A surface that mixes charged, polar and greasy side chains asks an antibody to do two things at once: cover the hydrophobic groups, and find new partners for any polar groups it takes out of water. The putative monooxygenase YcnE poses this problem at a largely helical site, where glutamates, glutamines and lysines share space with leucines and methionines.

The target sequence: MIKIIAKNFVKKDKIEEVLKLSKELVEATVKEEGCISYEMYQDVKDNTILTMIETWENKETLTLHSQSEHFQRIVPTMSVFMEKPTEMNVYNKVL

The starting antibody Fv, with its heavy-chain and light-chain variable domains: VH: QVQLKQSGPGLVQPGGSLSITCTVSGFFSLLLPIHWVRQSPGKGLEWLGVIILRDRTLYNTPFTSRLSINKDNSKSQVFFKMNSLQSNDTAIYYCARDGNVYEPVIAYWGQGTLVTVSA VL: DIQMTQSPVILSVSPGERVSFSCRASQSTNLPVHWYQQRTNGSPRLLIKYNSFLESGIPSRFSGSGSGTDFTLSINSVESEDIADYYCQQRYLFPTTFGAGTKLELK

Folding the sequences together gives this model.
């Protein structure tokens, strides 16, 4: 079981664009093989920080996600709305 | 540390076949896309194809009839084969891998394999 | 295929000068472009991803910008280690394509 925390730093005037694209991404991703959960959270202190918190069965299903049509189209498109690169961390469950 | 190491240089006769082995080490190994790119004199970089999960391949259209990419996950190796080489196929051939899961951008390159097609 | 046209073919500059590399796509791209450096006898090295983000370990004198069809790589103050060929890449439409490159040399 693999946990992903992908923190996005969104340009102040682009939050709604990122949320719209992210909604489409979430709706497609939850149907994928091995997706256990895929939810976006907004930081309570800084509304420009949108974090995707994901759980995948294994590295293979996570990697299949990254190679999907919706990921390959949507995620790079969102990059032009970001202040800096996404901070992405991958975790194994240990407890 | 991600490393891609390619088999050594090749001399091919016109009409012959080219085979290159790319050994991939490091985190994610062959789970991420492995691309093949060549560089010929005066033309710069030309993308040839990619192998991804579940042994799926995509080939650049001019190469679909003569290019075959395969892999052996147990050895962390990708095999590039191209048939029917001509003099204009003389180039340096690279294997390369995407950087991480969330950035579909080529970030790690092998050392290159010089392939010469003798007249 | 999207053609990526780089200009000029050769840039000759003195150390410390500012330089810019031009990359033009044959049609508007909806995705960012990436830039690579290749030194003599070396493999390509990722410099700039997604138009403007420096890859880890790349000096801050490098920068990138652009959108649509026009993309620019800049070096604020050229150093001797920057002598190389520079390539842009689009990854919007299949097949991914590279520009023909711009050679940077010192006078």
């Amino acid at each position: 079981m693999i946990k992903i925390i992908a923190k996005n730093f969104v340009k102040k005037d682009k939050i709604e664009e990122v949320l719209k694209l992210s909604k489409e991404l979430v709706e497609a991703t939850v149907k994928e093989e091995g997706c256990i959960s895929y939810e976006m959270y907004q930081d309570v202190k800084d509304n420009t920080i949108l974090t995707m918190i994901e759980t995948w069965e294994n590295k293979e299903t996570l990697t299949l996600h990254s190679q999907s049509e919706h990921f390959q189209r949507i995620v790079p498109t969102m990059s032009v709305f970001m202040e800096k690169p996404t901070e992405m961390n991958v975790y194994n469950k240990v407890l | 540390q991600v490393q891609l190491k390619q088999s050594g240089p090749g001399l091919v006769q016109p009409g012959g076949s080219l085979s290159i082995t790319c050994t991939v080490s490091g985190f994610f190994s062959l789970l991420l896309p492995i691309h093949w790119v060549r560089q010929s004199p005066g033309k710069g970089l030309e993308w040839l194809g990619v192998i991804i999960l579940r042994d799926r391949t995509l080939y650049n259209t001019p190469f679909t009839s003569r290019l075959s990419i395969n892999k052996d996950n147990s050895k962390s190796q990708v095999f590039f084969k191209m048939n029917s080489l001509q003099s204009n196929d003389t180039a340096i051939y690279y294997c390369a891998r995407d950087g991480n899961v969330y950035e579909p951008v080529i970030a790690y390159w092998g050392q290159g394999t010089l392939v010469t097609v003798s007249a | 295929d999207i053609q990526m046209t780089q200009s000029p073919v050769i840039l000759s500059v003195s150390p410390g000068e500012r330089v810019s590399f031009s990359c033009r796509a044959s049609q508007s791209t909806n995705l960012p472009v990436h830039w690579y450096q290749q030194r003599t006898n070396g493999s390509p090295r990722l410099l700039i991803k997604y138009n403007s983000f420096l890859e880890s370990g790349i000096p801050s004198r490098f920068s990138g910008s652009g959108s649509g069809t026009d993309f620019t790589l800049s070096i604020n103050s050229v150093e001797s280690e920057d002598i190389a060929d520079y390539y842009c890449q689009q990854r919007y439409l299949f097949p991914t394509t590279f520009g023909a490159g711009t050679k940077l040399e010192l006078k």

Residues are numbered sequentially along each chain, not by an antibody scheme. All structures and outcomes here are a model's predictions, plausible but untested by experiment.

At the start, heavy-chain Leu31, Pro33, Ile52 and Leu53 gather around target Gln67, with both leucines hydrogen-bonding to it through their backbones. Heavy-chain Arg54 pairs with two target glutamates, and heavy-chain Tyr102 reaches target Glu54 among hydrophobic neighbours. The light chain covers target residues from Pro76 to Pro85. Each design is built on the baseline, the best sequence so far, and its edits carry forward only if it does better.

The first design combines heavy-chain R54S with light-chain F53L. Predicted binding is worse than the baseline's. In CDR-H2, serine gives up arginine's salt bridges to target Glu33 and Glu60 and its contact with Leu64. In CDR-L2, leucine still lies against target Met82, Lys84 and Pro85 but misses Glu83. The lost charge pairing is a likely cost, though either edit could contribute.

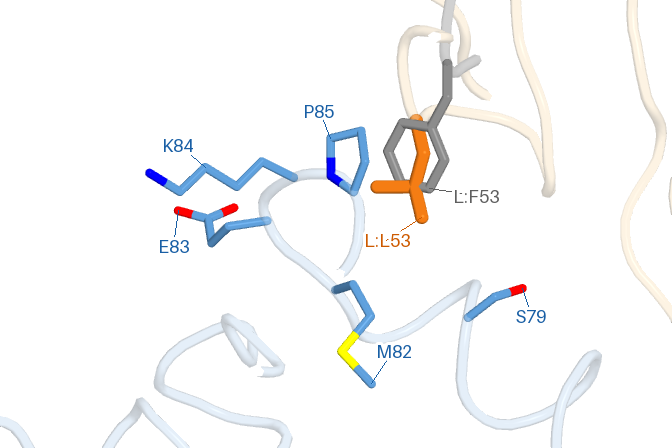
Light-chain F53L beside target Met82 to Pro85, with the old side chain in gray, the new one in orange and target residues in blue. Only one of the repeated predictions is pictured each time, with dashes for its possible hydrogen bonds; some don't hold up in repeat predictions, and the text doesn't count them.

Next come heavy-chain I52A and light-chain F53E. Their modelled effect on binding, judged against the baseline, is a large reduction. Alanine hardly reaches target Gln67, where isoleucine rested, and glutamate keeps only Pro85 of the four target loop residues under the phenylalanine. A negative charge may be unwelcome so near target Glu83.

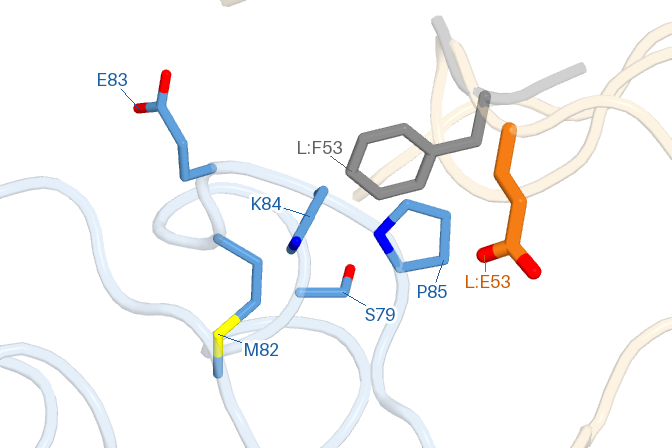
Light-chain F53E with target Ser79 and Met82 to Pro85.

The bottom line on heavy-chain F28Y with light-chain F53L: predicted binding is about the same. The tyrosine settles against target Lys59 and Thr63, where phenylalanine only grazed Lys59. The leucine again misses target Glu83, and heavy-chain Arg54 loses its bridge to target Glu33. Gains and losses may cancel, but the tolerance of F53L here points toward R54S as the problem in the first design.

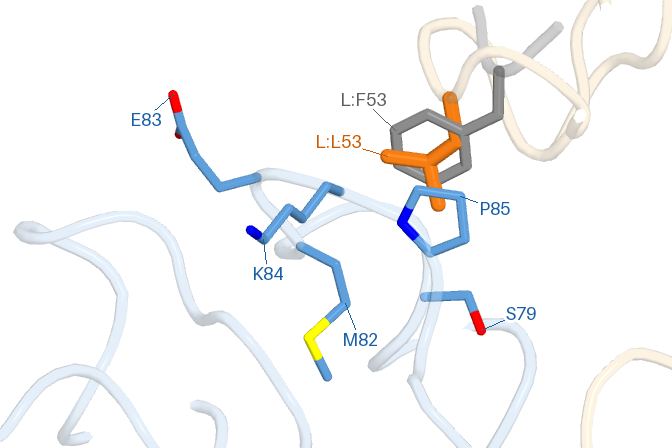
Light-chain F53L with target Met82, Glu83, Lys84 and Pro85.

With heavy-chain P33S and R54F, binding is expected to be weaker than the baseline's. Serine retains little of proline's contact with target Gln67. Phenylalanine preserves arginine's contact with target Leu64 but cannot form either salt bridge, which suggests that bulk is a poor substitute for charge beside these glutamates.

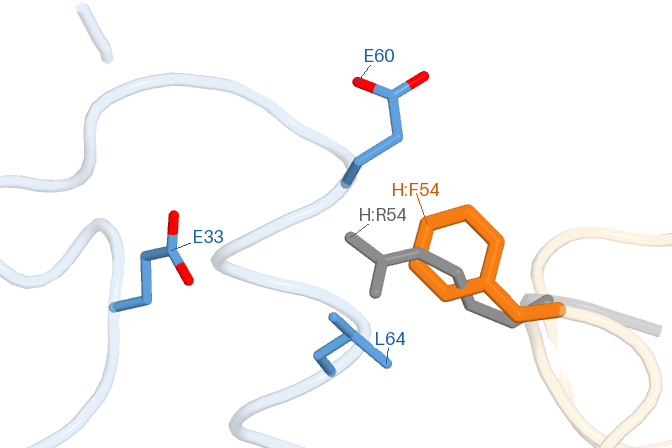
Heavy-chain R54F with target Glu33, Glu60 and Leu64.

The computed effect of light-chain Y50S and F53I is a reduction in binding. Serine loses tyrosine's contact with target Ser79, and isoleucine meets the target loop only at Pro85. The heavy chain also loses some of its hold on target Gln67 and Glu33, so the two light-chain rings may help seat the whole Fv.

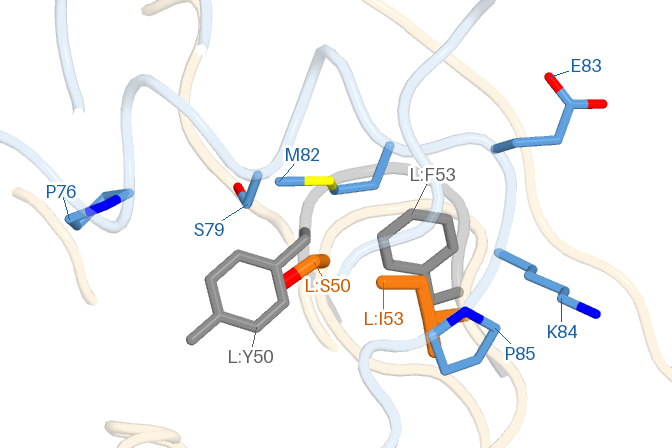
Light-chain Y50S and F53I with target Pro76, Ser79 and Met82 to Pro85.

For heavy-chain Y102R with light-chain N30G, the verdict is improved predicted binding. In CDR-H3, the tyrosine hydrogen-bonded to target Glu54 and touched Ile4, Leu62, Phe71 and Met88. Arginine keeps Phe71 and Met88 and makes a salt bridge to Glu54. It plausibly suits this spot because its hydrocarbon stem can lie along greasy neighbours while its tip balances the acid.

The light-chain edit merely trades a faint contact with target Thr77 for one with Val80, although glycine could also alter the shape of CDR-L1. Both edits enter the baseline.

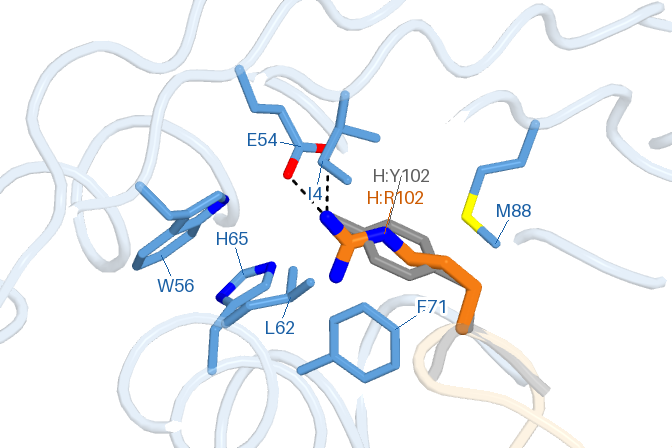
Heavy-chain Y102R among target Ile4, Glu54, Leu62, Phe71 and Met88.

After heavy-chain F28W and light-chain Y92F, modelled binding is worse than that of the new baseline. In that baseline, heavy-chain Phe28 rests on target Lys59 and Thr63; tryptophan exchanges Thr63 for Leu62. Light-chain position 92 touches target Pro76 with either ring. Elsewhere, heavy-chain Arg54 leaves target Leu64 and light-chain Pro32 leaves target Pro76, hinting at a disturbed fit.

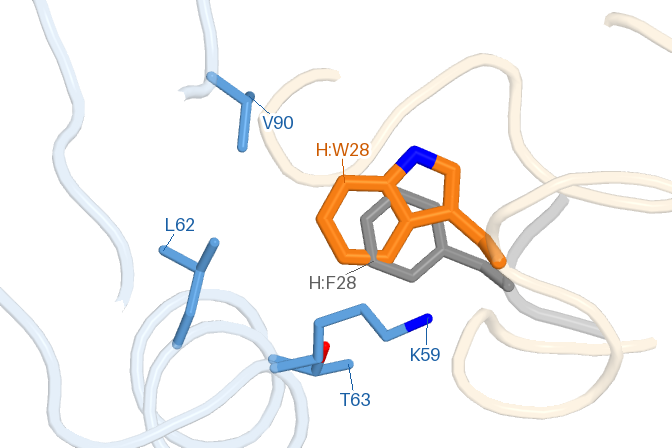
Heavy-chain F28W with target Lys59, Leu62, Thr63 and Val90.

Judged against the baseline, heavy-chain P104Y and light-chain Y50D bring a large drop in predicted binding. Proline's packing against target Phe71 and Gln72 gives way to a hydrogen bond from tyrosine to the backbone of target Ser66. Aspartate loses the contact with target Ser79, and two CDR-H1 residues come off target Thr63. Proline restricts the backbone, so removing it may also loosen CDR-H3.

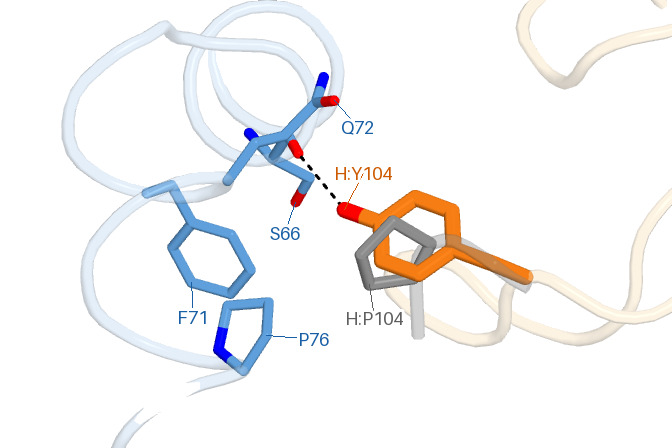
Heavy-chain P104Y with target Ser66, Phe71, Gln72 and Pro76.

The upshot of heavy-chain L32R with light-chain Y92I: much poorer computed binding. Arginine replaces leucine's contact with target Thr63 with a hydrogen bond to Ser66, while the isoleucine stays on target Pro76. On either side of the arginine, heavy-chain Leu31 loses its backbone bond to target Gln67 and heavy-chain Pro33 loses its contact there. One new polar bond seems to be little compensation for an unsettled loop.

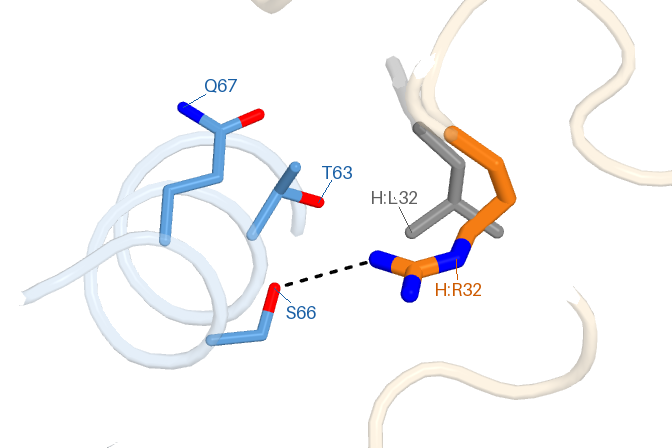
Heavy-chain L32R with target Thr63, Ser66 and Gln67.

Binding after heavy-chain P104E and light-chain P32A is predicted to fall far below the baseline's. Glutamate leaves target Phe71 and only brushes Gln72, and alanine gives up target Pro76 and Val80. Heavy-chain Leu31 again loses its bond to target Gln67. Both prolines probably supply a compact nonpolar surface as well as loop stiffness.

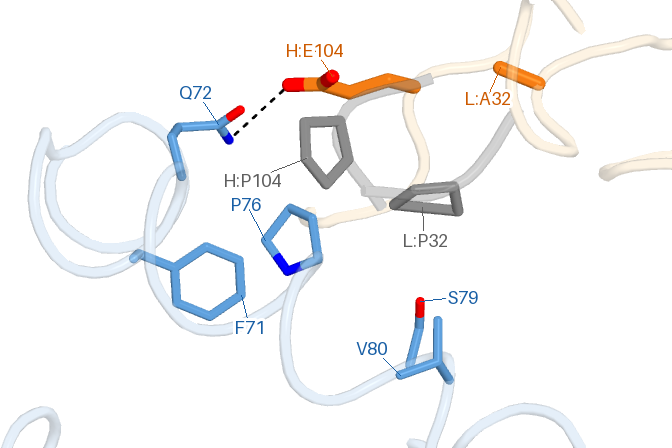
Heavy-chain P104E and light-chain P32A with target Phe71, Gln72, Pro76 and Val80.

The expected effect of heavy-chain L53I with light-chain P32F is a steep reduction in binding. Isoleucine touches the same four target residues as leucine, yet the backbone hydrogen bond to target Gln67 disappears, perhaps because isoleucine branches closer to the main chain. Phenylalanine keeps target Pro76 but loses Val80. Heavy-chain Phe28 also lifts off target Lys59 and Thr63, and the salt bridge to target Glu33 breaks.

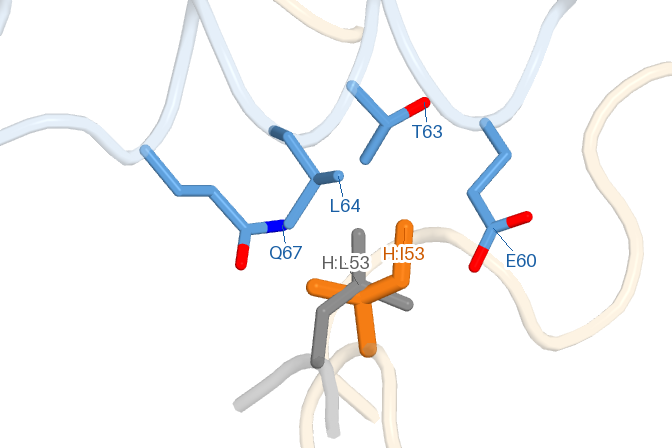
Heavy-chain L53I with target Glu60, Thr63, Leu64 and Gln67.

The bottom line on light-chain G30W and N51Q: far poorer predicted binding. Tryptophan lies against target Val80 and Phe81, where glycine scarcely met Val80. Light-chain position 51 remains marginal, and light-chain Tyr92 loses target Pro76. These contacts do not explain so large a drop.

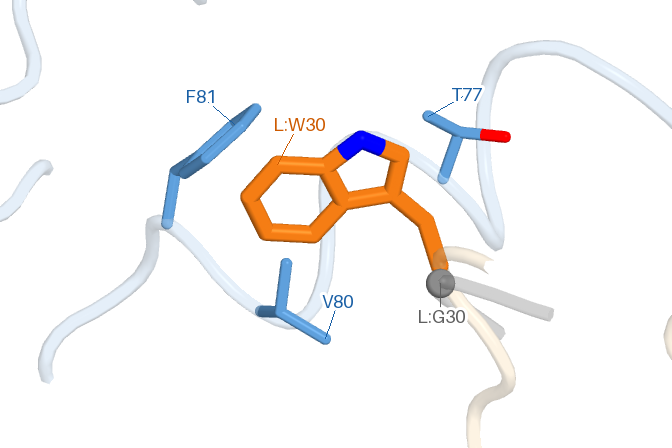
Light-chain G30W with target Thr77, Val80 and Phe81.

With heavy-chain R102Y and light-chain F94L, modelled binding is weaker than the baseline's. Restoring tyrosine turns the salt bridge with target Glu54 back into a hydrogen bond, while keeping target Phe71 and Met88 and adding Ala6. Neither residue at light-chain position 94 makes a lasting contact, and two light-chain contacts with target Pro76 vanish. The result supports the idea that target Glu54 prefers a charged partner.

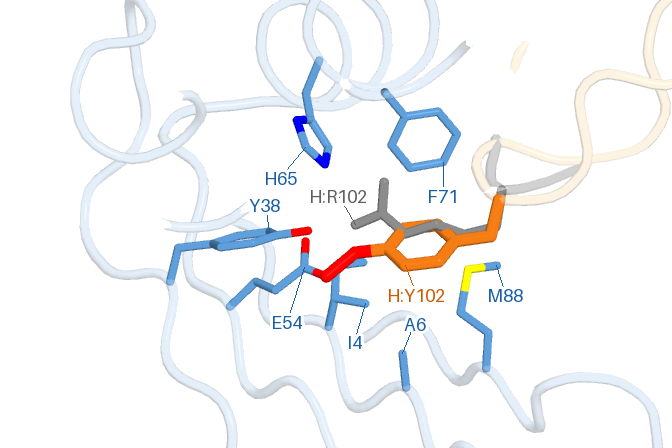
Heavy-chain R102Y with target Ala6, Glu54, Phe71 and Met88.

The predicted effect of light-chain F94L and P95R on binding is an improvement. Neither old CDR-L3 residue engaged the target steadily; now leucine just grazes target Gln72 and arginine finds no stable partner. The larger changes are nearby. Light-chain Leu93 settles onto target Gln72 and Arg73, and heavy-chain Pro104 moves from target Gln72 to Pro76, which light-chain Leu31 and Tyr92 release. The benefit looks indirect, possibly a reshaping of the loop once its proline is gone. Both edits join the baseline.

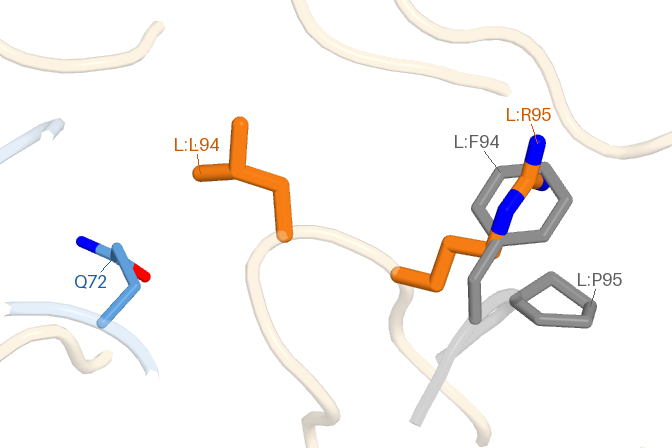
Light-chain F94L and P95R near target Gln72, with the old binder laid onto the new pose.

For light-chain Y92H and L93G, the verdict is essentially unchanged computed binding. Position 92 has no lasting contact with either side chain. Glycine gives up most of leucine's contact with target Gln72 and Arg73, so that packing may not be what drove the preceding gain.

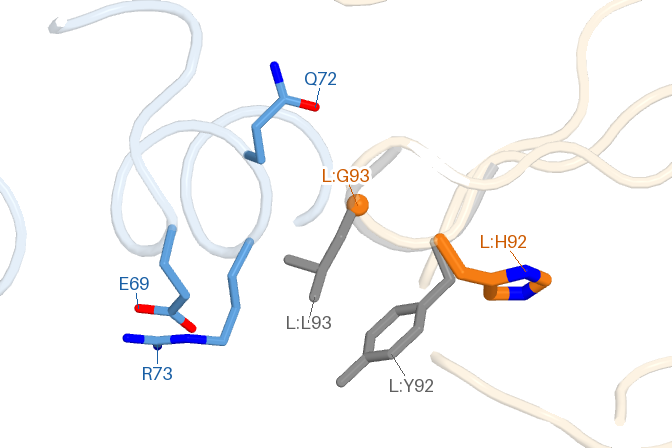
Light-chain Y92H and L93G with target Glu69, Gln72 and Arg73.

After heavy-chain L58I and light-chain L93G, predicted binding is on par with the baseline. Heavy-chain position 58 stays clear of the target. Glycine sheds the same packing as before, while light-chain Leu94 moves onto target Gln72. With two different companion edits, then, the side chain of light-chain Leu93 appears dispensable.

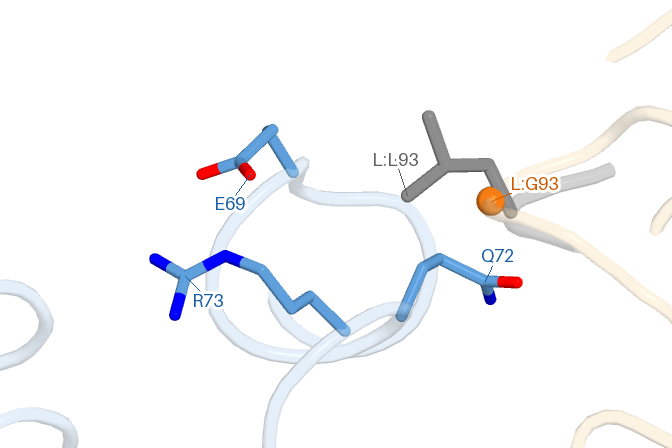
Light-chain L93G with target Glu69, Gln72 and Arg73.

The modelled effect of heavy-chain L58I and G99A on binding is neutral. Neither position holds the target before or after, which may be why small changes pass. Elsewhere, heavy-chain Phe27 gains a backbone hydrogen bond to target Lys59 and light-chain Leu94 meets target Gln72, while light-chain Pro32 loses target Val80. The baseline stands.

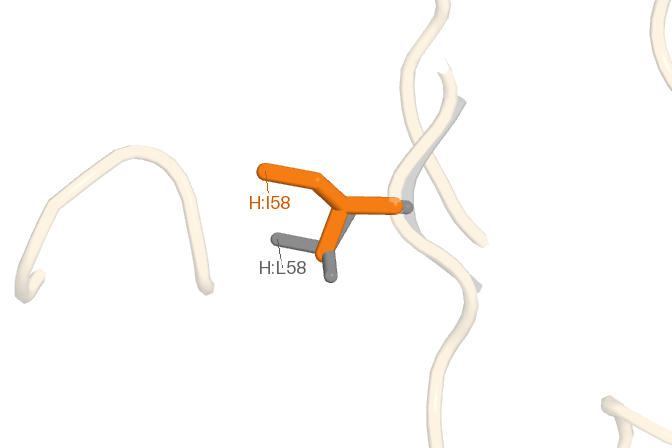
Heavy-chain L58I, with no target residue close enough to draw.

The best design overall carries heavy-chain Y102R and light-chain N30G, F94L and P95R. It is predicted to bind far better than the starting Fv, and its interface is modelled with confidence.

Its sequence: VH: QVQLKQSGPGLVQPGGSLSITCTVSGFFSLLLPIHWVRQSPGKGLEWLGVIILRDRTLYNTPFTSRLSINKDNSKSQVFFKMNSLQSNDTAIYYCARDGNVREPVIAYWGQGTLVTVSA VL: DIQMTQSPVILSVSPGERVSFSCRASQSTGLPVHWYQQRTNGSPRLLIKYNSFLESGIPSRFSGSGSGTDFTLSINSVESEDIADYYCQQRYLLRTTFGAGTKLELK

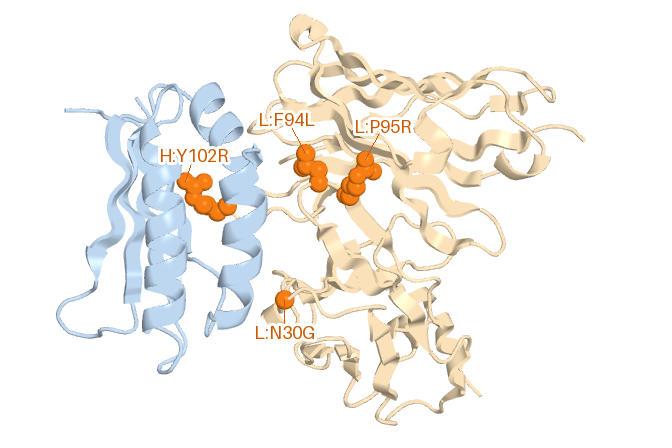
The final complex, with the target in pale blue, the binder in pale orange and the side chains that differ from the start as orange spheres.

What does YcnE want from a binder? The predictions favor positive charge opposite its acids: heavy-chain Arg102 against target Glu54, flanked by Phe71 and Met88, and heavy-chain Arg54 against target Glu33 and Glu60. They also favor a close fit around target Gln67, with backbone hydrogen bonds from heavy-chain Leu31 and Leu53 and nonpolar support from heavy-chain Pro33 and Ile52.

Prolines at heavy-chain 104 and light-chain 32 appear to suit the patch formed by target Phe71, Pro76 and Val80. Light-chain Tyr50 and Phe53 provide aromatic cover for target Ser79 and the Met82 to Pro85 loop, though leucine at 53 is tolerated in one pairing. In the light chain, the predictions also favor keeping Gly30 and the Leu94 and Arg95 pair, while light-chain 93 and heavy-chain 58 leave some room for variation.

Because the edits come in pairs, lessons about single positions remain inferences. Still, the predictions argue against removing the salt-bridging arginines, replacing the interface prolines, putting acids at light-chain 50 or 53, or placing tryptophan at heavy-chain 28 or light-chain 30. They also warn against chasing extra hydrogen bonds: every design that adds one to target Ser66 loses established contacts and is predicted to bind far more weakly.